The target is an RNA polymerase sigma-70 factor (ECF subfamily) from Oscillospiraceae.

Target sequence: MKKDAFGELYCLYFKQVYLYAYSLCRNHHMAEDLTNDTFYKAMLALDKEVPSTKYWLLRVCRNLFFDFCRKNRDKILPLEDALLSRDEDPLEKLLQDEKHRRLYRAMQALSQWDRELLTMFYYGECSIHWISDFTGHSPGAVKTALSRARSRLKNLMQEE

Starting minibinder sequence: SLIDEAKILIEELKKSKSKDREKLASEIMKLLYESFKESGDDKKGKKKVKKLMKIKNRIFLKIL

Predicted complex (target, then binder):
């Protein structure tokens, strides 16, 4: 079991970690690097017998992103949207349903908080209580934030 | 070596059909984790594992 656990963990959560990383940075190359670093830390954690759960993986991913932002806050960052290549956008391949692809693209126009929230809830399959624990906001605050994020997303999809 | 075996499977992943890709990805990661454990405190060995993970992840994203 333990010798197969990492491969199973990887296949179970790879897509969810990548989509979450993309929701943070909106940049394919950075999301790839964050995902790789997240699963490398999962190797370290499994070697030390620390459980690697979805909560833990997304926490690690988020911490890595904000560590990067903190170290680079005094630099002019590349425009992540301008760095996206239509030829190298894996989102369409990871999201097999065209309805989900349209939705996810519209989500990328939202604030980072709205993107994280909707991604965790709809693509990460995270409950409101799970998100409450993950973010430190009350369940009521998460419900309200989800409602507002959905409304903003609906408006964006109607403006297409 | 486990690294050499992983490299072989990474090449197979490039050529794989969609039904085989998850199995190959899982086996590659199993081999890389086993190599990671064999490295013990050798940071150079662990960096090799991390580098191959990056190559494998890039390939996997392109062919999903």
């Amino acid at each position: 079991m333990k010798k197969d656990a990492f491969g199973e963990l990887y296949c179970l959560y790879f897509k969810q970690v990548y989509l979450y990383a993309y929701s943070l940075c909106r940049n394919h190359h950075m999301a790839e690097d964050l995902t790789n670093d997240t699963f490398y830390k999962a190797m370290l954690a499994l070697d030390k017998e620390v459980p690697s759960t979805k909560y833990w993986l997304l926490r690690v991913c988020r911490n890595l992103f904000f560590d990067f932002c903190r170290k680079n806050r005094d630099k002019i960052l590349p425009l992540e949207d301008a760095l996206l290549s239509r030829d190298e956008d894996p989102l369409e391949k990871l999201l097999q349903d065209e309805k989900h692809r349209r939705l996810y693209r519209a989500m990328q126009a939202l604030s980072q908080w709205d993107r994280e929230l909707l991604t965790m809830f709809y693509y990460g399959e995270c409950s409101i209580h799970w998100i409450s624990d993950f973010t430190g906001h009350s369940p009521g605050a998460v419900k309200t934030a989800l409602s507002r994020a959905r409304s903003r997303l609906k408006n964006l999809m109607q403006e297409e | 070596s486990l690294i050499d075996e992983a490299k072989i499977l990474i090449e197979e992943l490039k050529k794989s059909k969609s039904k085989d890709r998850e199995k190959l990805a899982s086996e590659i990661m199993k081999l890389l984790y086993e190599s990671f454990k064999e490295s013990g405190d050798d940071k150079k060995g662990k960096k090799k594992v991390k580098k191959l993970m990056k190559i494998k992840n890039r390939i996997f994203l392109k062919i999903l």

Every structure and outcome described here is a model's prediction, not an experimental measurement.

## Trial 1

The S26K+K30E+F60Y form of the binder is predicted to grip the target more tightly than the starting design, and becomes the current lead. On binder helix 2, Ser26 only grazes the target, whereas the longer Lys26 reaches target Gly7 and Cys11 and forms a salt bridge with Glu8. Glu30 hydrogen-bonds to the backbone of target Phe6 and Gly7, although it sits near the like charge of Asp4. On helix 3, Tyr60 keeps phenylalanine's contacts with target Tyr10 and Phe14. The new polar interactions may explain the gain, but no single substitution can take the credit.

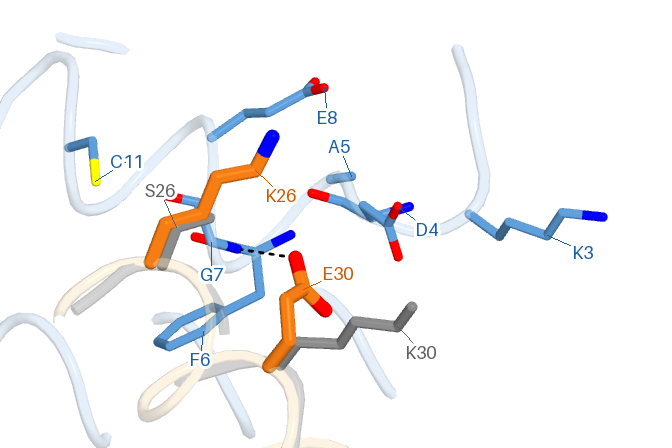
K30E and S26K near target Asp4, Phe6, Gly7, Glu8 and Cys11, with old side chains in gray, new ones in orange and target residues in blue. The close-ups each come from a single predicted structure, whose polar contacts are dashed; the text follows the consensus of the predictions, so the two can differ.

## Trial 2

In terms of predicted binding, E22L+E30Y+L32I is a step backward from the current lead. Binder Leu22 still touches target Cys11, and Ile32 gains contact with target Met43. Tyr30, however, rests against target Lys3 and gives up the backbone hydrogen bonds, while binder Lys26 and Val49 lose packing. These losses seem to outweigh the relief of removing a negative charge beside target Asp4.

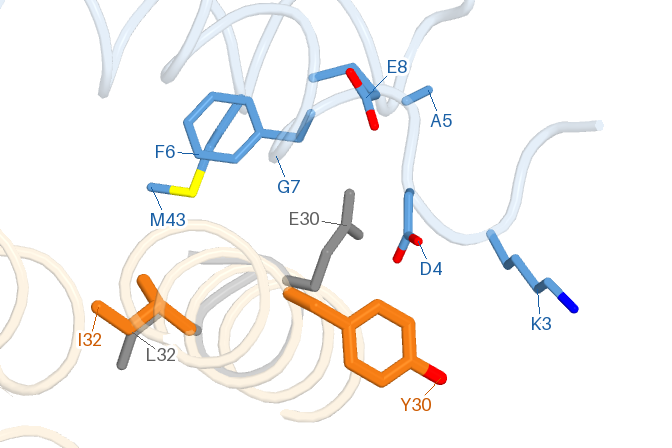
E30Y and L32I with target Lys3, Asp4, Gly7 and Met43.

## Trial 3

Introduced into this binder, E22F+Y33M+Y60M is a predicted setback for binding. Binder Phe22 keeps the contact with target Cys11. Met33 still lies against target Phe6, Met43 and Leu46, but lacks tyrosine's hydrogen bond to the Asp47 backbone. Binder Met60 retains target Phe14, yet both it and Lys56 stop packing against Tyr10. Flexible methionines may cover these patches less well than flat rings, even though binder Glu34 gains a salt bridge to target Lys3.

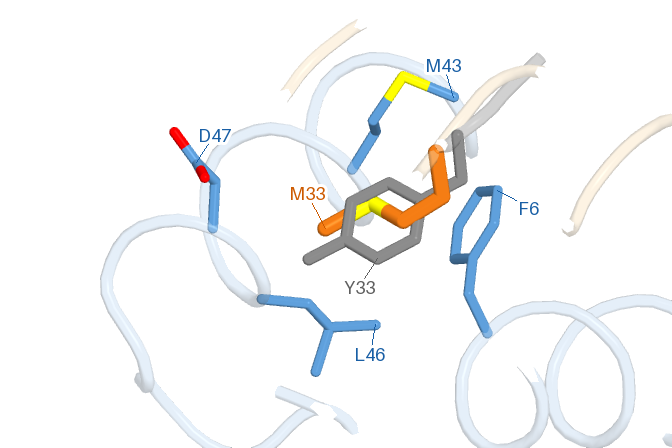
Y33M with target Phe6, Met43, Leu46 and Asp47.

## Trial 4

The E22F+Y33D+L61I form is predicted to hold the target far less tightly. The model cannot place it reliably, so only the old contacts offer clues. Y33D puts a short, charged side chain where a ring covers target Phe6, Met43 and Leu46, and burying a charge is costly. L61I also changes the shape of a binder residue fitted against target Phe14 and Tyr18.

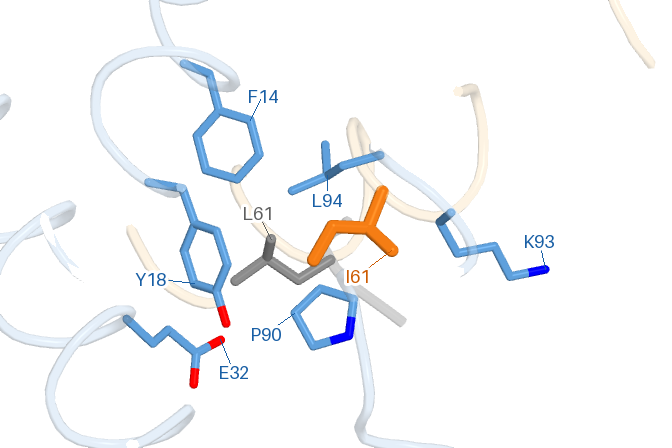
L61I with target Phe14, Tyr18, Glu32 and Pro90.

## Trial 5

For predicted binding, M29K+K50W is a large step backward from the current lead. No dependable bound arrangement emerges. Binder Met29 normally lies against target Phe6 and Tyr10, an aromatic surface unlikely to welcome a charge. Binder Lys50 both rests on target Tyr40 and pairs with Asp37, and tryptophan cannot supply that salt bridge. Either substitution could be responsible.

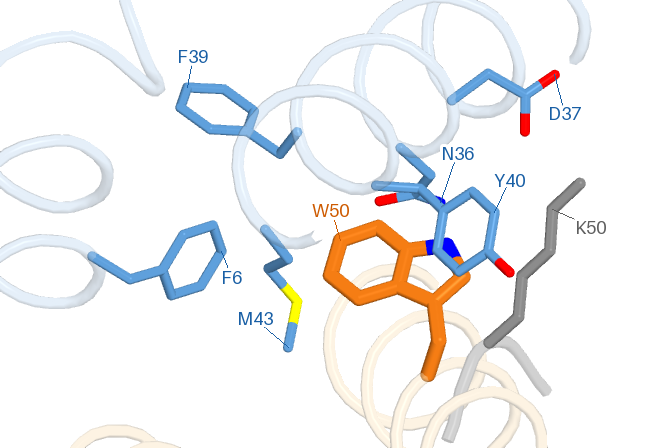
K50W with target Asn36, Asp37 and Tyr40.

## Trial 6

In this binder, M53D+K54Q+L61W is a major setback for computed binding. Its position on the target is uncertain. Binder Met53 sits against target Phe39, Tyr40 and Met43, a hydrophobic patch poorly suited to aspartate. K54Q removes a positive charge beside target Asn36, and Trp61 may be too bulky for leucine's place by target Phe14 and Tyr18.

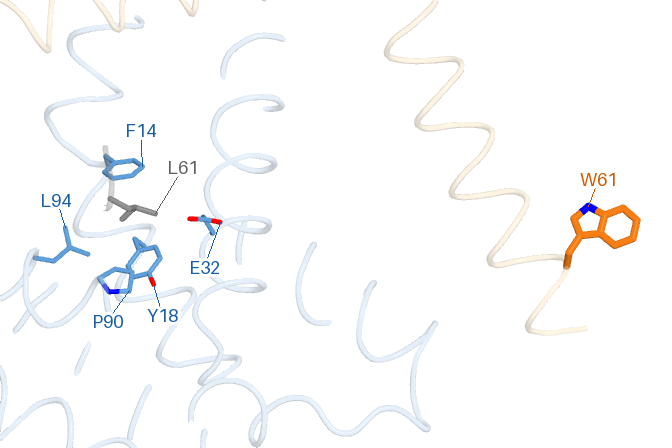
L61W laid onto the earlier design's pose, with target Phe14, Tyr18 and Glu32.

## Trial 7

The E30V+L32Q+Y33N form is expected to grip the target less tightly. Binder Val30 loses the backbone hydrogen bonds and only brushes target Lys3, while Gln32 stays as marginal as leucine was. Binder Asn33 keeps target Met43 but no longer reaches Phe6, Leu46 or Asp47. The smaller side chains at 30 and 33 probably leave too much of this surface uncovered.

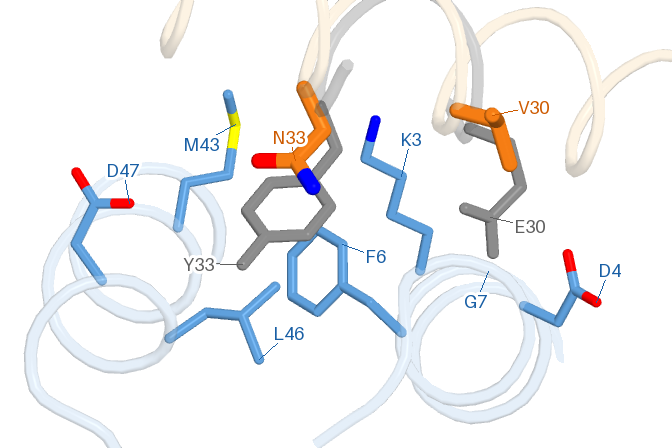
Y33N and E30V with target Lys3, Phe6, Met43 and Leu46.

## Trial 8

In terms of predicted binding, Y33F+K37S is an improvement over the current lead, and takes its place. Binder Phe33 gives up the hydrogen bond to target Asp47 but keeps a ring against Phe6, Met43 and Leu46, and now also packs against Lys2, Lys3 and Asp47. Binder Ser37 hydrogen-bonds to that aspartate, which Lys37 hardly reached, and Glu34 pairs with target Lys3. The substitutions may be complementary, with the ring providing packing and the serine taking over the polar role.

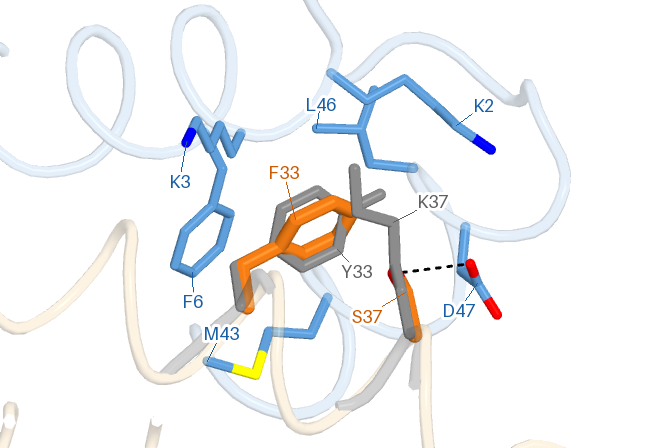
Y33F and K37S with target Lys3, Phe6, Met43, Leu46 and Asp47.

## Trial 9

Introduced into the current lead, E22A+K50E+L64V is a severe setback for predicted binding. The model finds no convincing placement. K50E turns the binder's salt bridge with target Asp37 into a likely repulsion, which makes it the chief suspect. However, Ala22 and Val64 also shorten binder side chains that touch target Cys11 and Leu94, respectively.

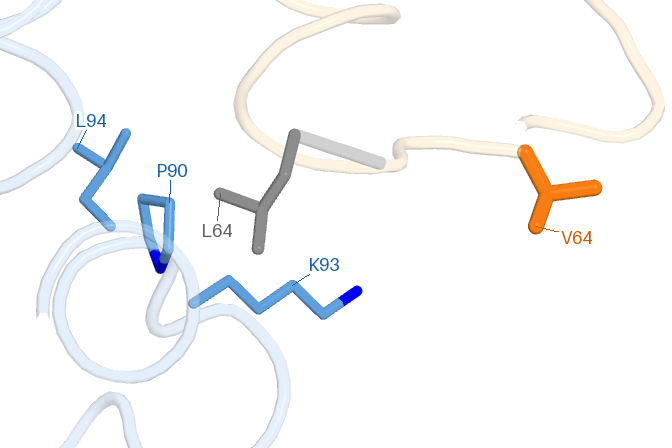
L64V laid onto the earlier design's pose, with target Pro90, Lys93 and Leu94.

## Trial 10

The F33Y+K54V+N57D form is predicted to bind far less tightly. It has no reliable pose. Tyrosine at binder position 33 is tolerated in earlier leads, so suspicion falls on helix 3. Val54 cannot keep lysine's salt bridge with target Asp33. Binder Asn57 hydrogen-bonds to target Tyr10 and Asn36, and aspartate removes its side-chain donor while placing a charge against Tyr10 and Phe14.

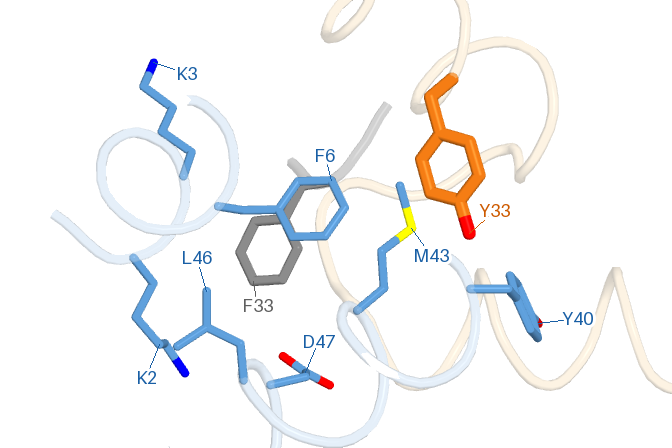
F33Y laid onto the earlier design's pose, with target Phe6, Met43, Leu46 and Asp47.

## Trial 11

For computed binding, K19E+F33Y+F36D falls far behind the current lead. The bound arrangement is unresolved. Binder Lys19 has no lasting target contact, and Tyr33 has been accommodated before. F36D is therefore the likeliest cause: it removes a ring lying against target Tyr40, Met43 and Leu44, and brings a negative charge close to Asp47.

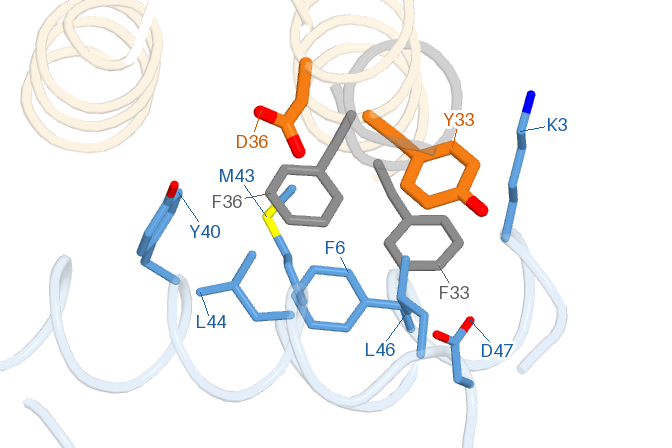
F33Y and F36D with target Phe6, Tyr40, Met43, Leu44 and Asp47.

## Trial 12

Made together, M29A+R58H+Y60L are a predicted setback for binding. Binder Ala29 still touches target Phe6 and Tyr10, though with less surface to offer. His58 replaces the salt bridge to target Glu32 with a hydrogen bond. Binder Leu60 keeps target Phe14 but loses Tyr10, and binder Lys56 loses its packing there too. This echoes Met60 in trial 3, suggesting that a ring at 60 helps engage both target aromatics.

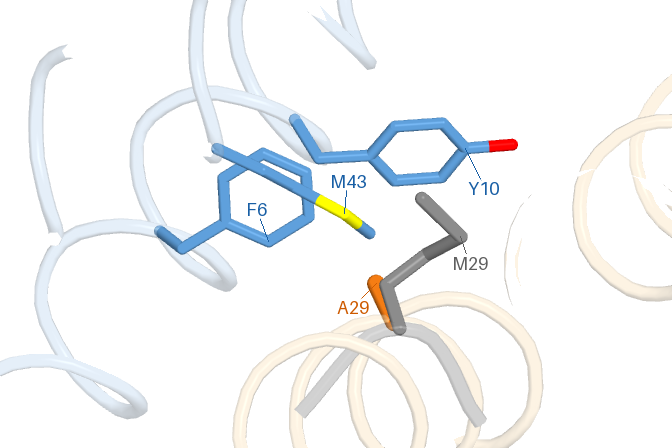
M29A with target Phe6, Tyr10 and Met43.

## Trial 13

The E34Q+S37V+R58E form is expected to grip the target much less tightly. It cannot be positioned with confidence, and each substitution removes a polar pairing. Binder Gln34 lacks the charge that pairs with target Lys3, and Val37 lacks the hydroxyl that bonds to target Asp47. Binder Glu58 would face target Glu32, exchanging attraction for repulsion.

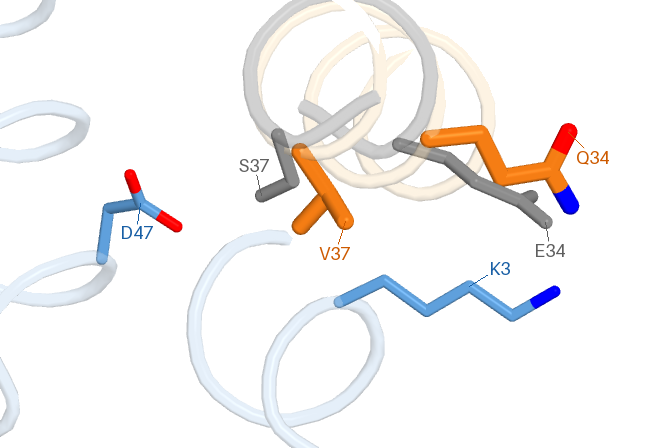
S37V and E34Q laid onto the earlier design's pose, with target Lys3 and Asp47.

## Trial 14

In terms of predicted binding, E30Y+Y60F+I63L is a large step backward from the current lead. Binder Tyr30 touches target Lys3 but loses Gly7, Phe60 keeps target Tyr10 and Phe14, and position 63 stays clear of the target. These modest changes do not explain so large a drop. E30Y also appears in the weaker design of trial 2, but is never tested alone.

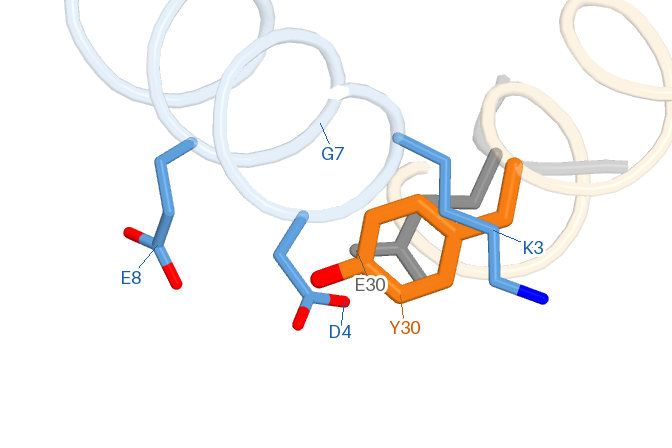
E30Y with target Lys3, Asp4, Gly7 and Glu8.

## Trial 15

Introduced into this binder, E34P+Y60D is a major predicted setback. The model settles on no trustworthy complex. Binder Pro34 removes the salt bridge to target Lys3 and may distort helix 2, because proline has no backbone amide hydrogen to donate. Binder Asp60 puts a charge where a ring lies against target Tyr10 and Phe14.

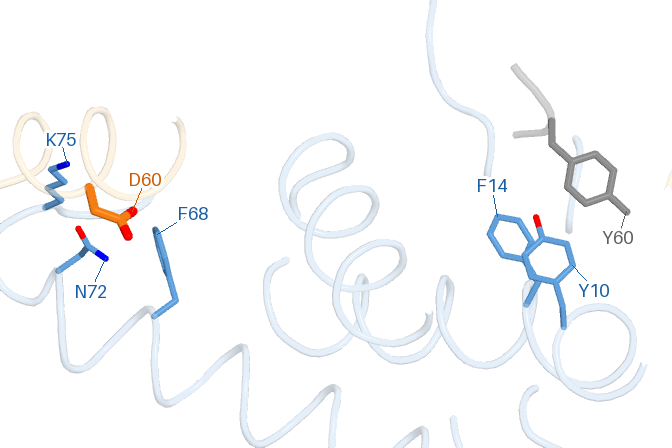
Y60D laid onto the earlier design's pose, with target Tyr10 and Phe14.

## Trial 16

The F33L+N57Y form is modelled as binding far less tightly. Its placement is too uncertain to read new contacts. Binder Leu33 stays hydrophobic but loses the broad, flat face of a ring. Binder Tyr57 is probably too large to reproduce asparagine's hydrogen bonds to target Tyr10 and Asn36.

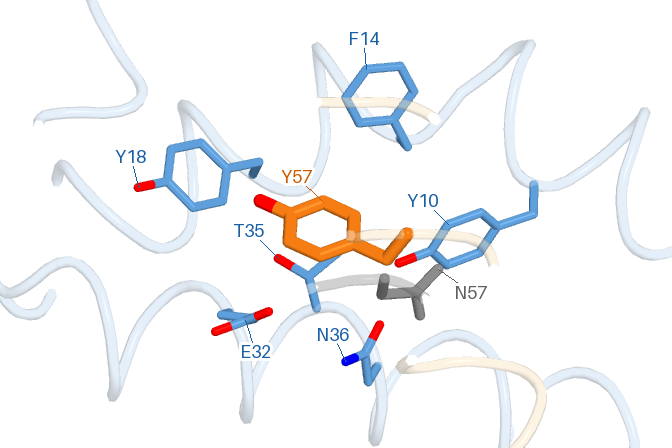
N57Y with target Tyr10, Phe14 and Asn36.

## Trial 17

For predicted binding, E30M+I63V is neither a gain nor a loss, and the current lead stays. Binder Met30 packs against target Lys3 and Asp4, losing Gly7 but also shedding the like-charge approach to Asp4, effects that may cancel. Binder position 63 remains away from the target. Glutamate thus appears dispensable at position 30.

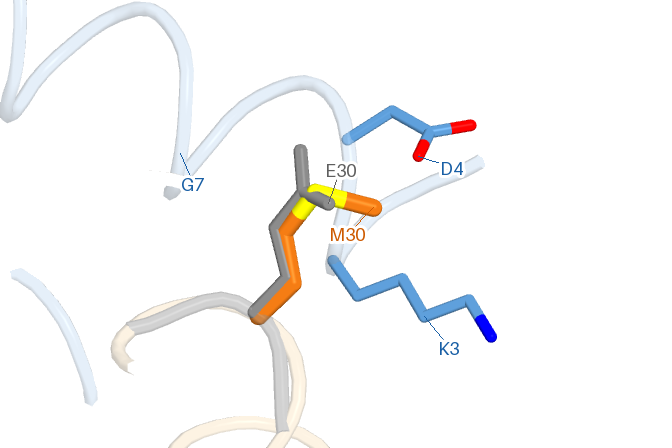
E30M with target Lys3, Asp4 and Gly7.

## What the target wants

The best design overall comes from trial 8. It carries S26K+K30E+Y33F+K37S+F60Y, has a confidently modelled interface, and is predicted to bind far better than the starting design.

Final sequence: SLIDEAKILIEELKKSKSKDREKLAKEIMELLFESFSESGDDKKGKKKVKKLMKIKNRIYLKIL

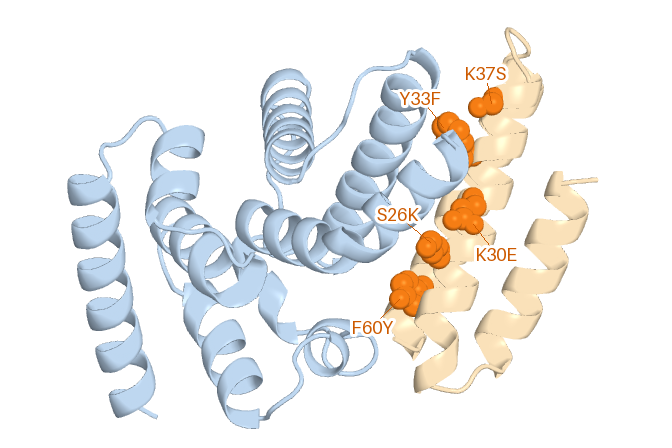
The whole final complex, with the target in pale blue, the binder in pale orange and side chains that differ from the start as orange spheres.

Because the substitutions come in groups, preferences at individual positions are inferences. The predictions favor a hydrophobic center built from binder helices 2 and 3. Rings at binder positions 33 and 36 cover target Phe6, Tyr40, Met43, Leu44 and Leu46, supported by Met29 and Met53. A ring at binder position 60 spans target Tyr10 and Phe14, with Leu61 against Phe14 and Tyr18. Nearby, the compact binder Asn57 supplies hydrogen bonds to target Tyr10 and Asn36.

Around this center, the predictions favor complementary polar groups. Binder Lys26, Lys50, Lys54 and Arg58 pair with target Glu8, Asp37, Asp33 and Glu32, respectively. Binder Glu34 meets target Lys3, and binder Ser37 bonds to target Asp47. Binder position 30 accepts glutamate or methionine, whereas designs with tyrosine or valine there fare worse.

The predictions argue against charges in the hydrophobic center, losing the rings at binder positions 33, 36 and 60, and bulky replacements at 57 or 61. They also disfavor proline within helix 2 and acidic side chains facing the target's acidic residues from helix 3.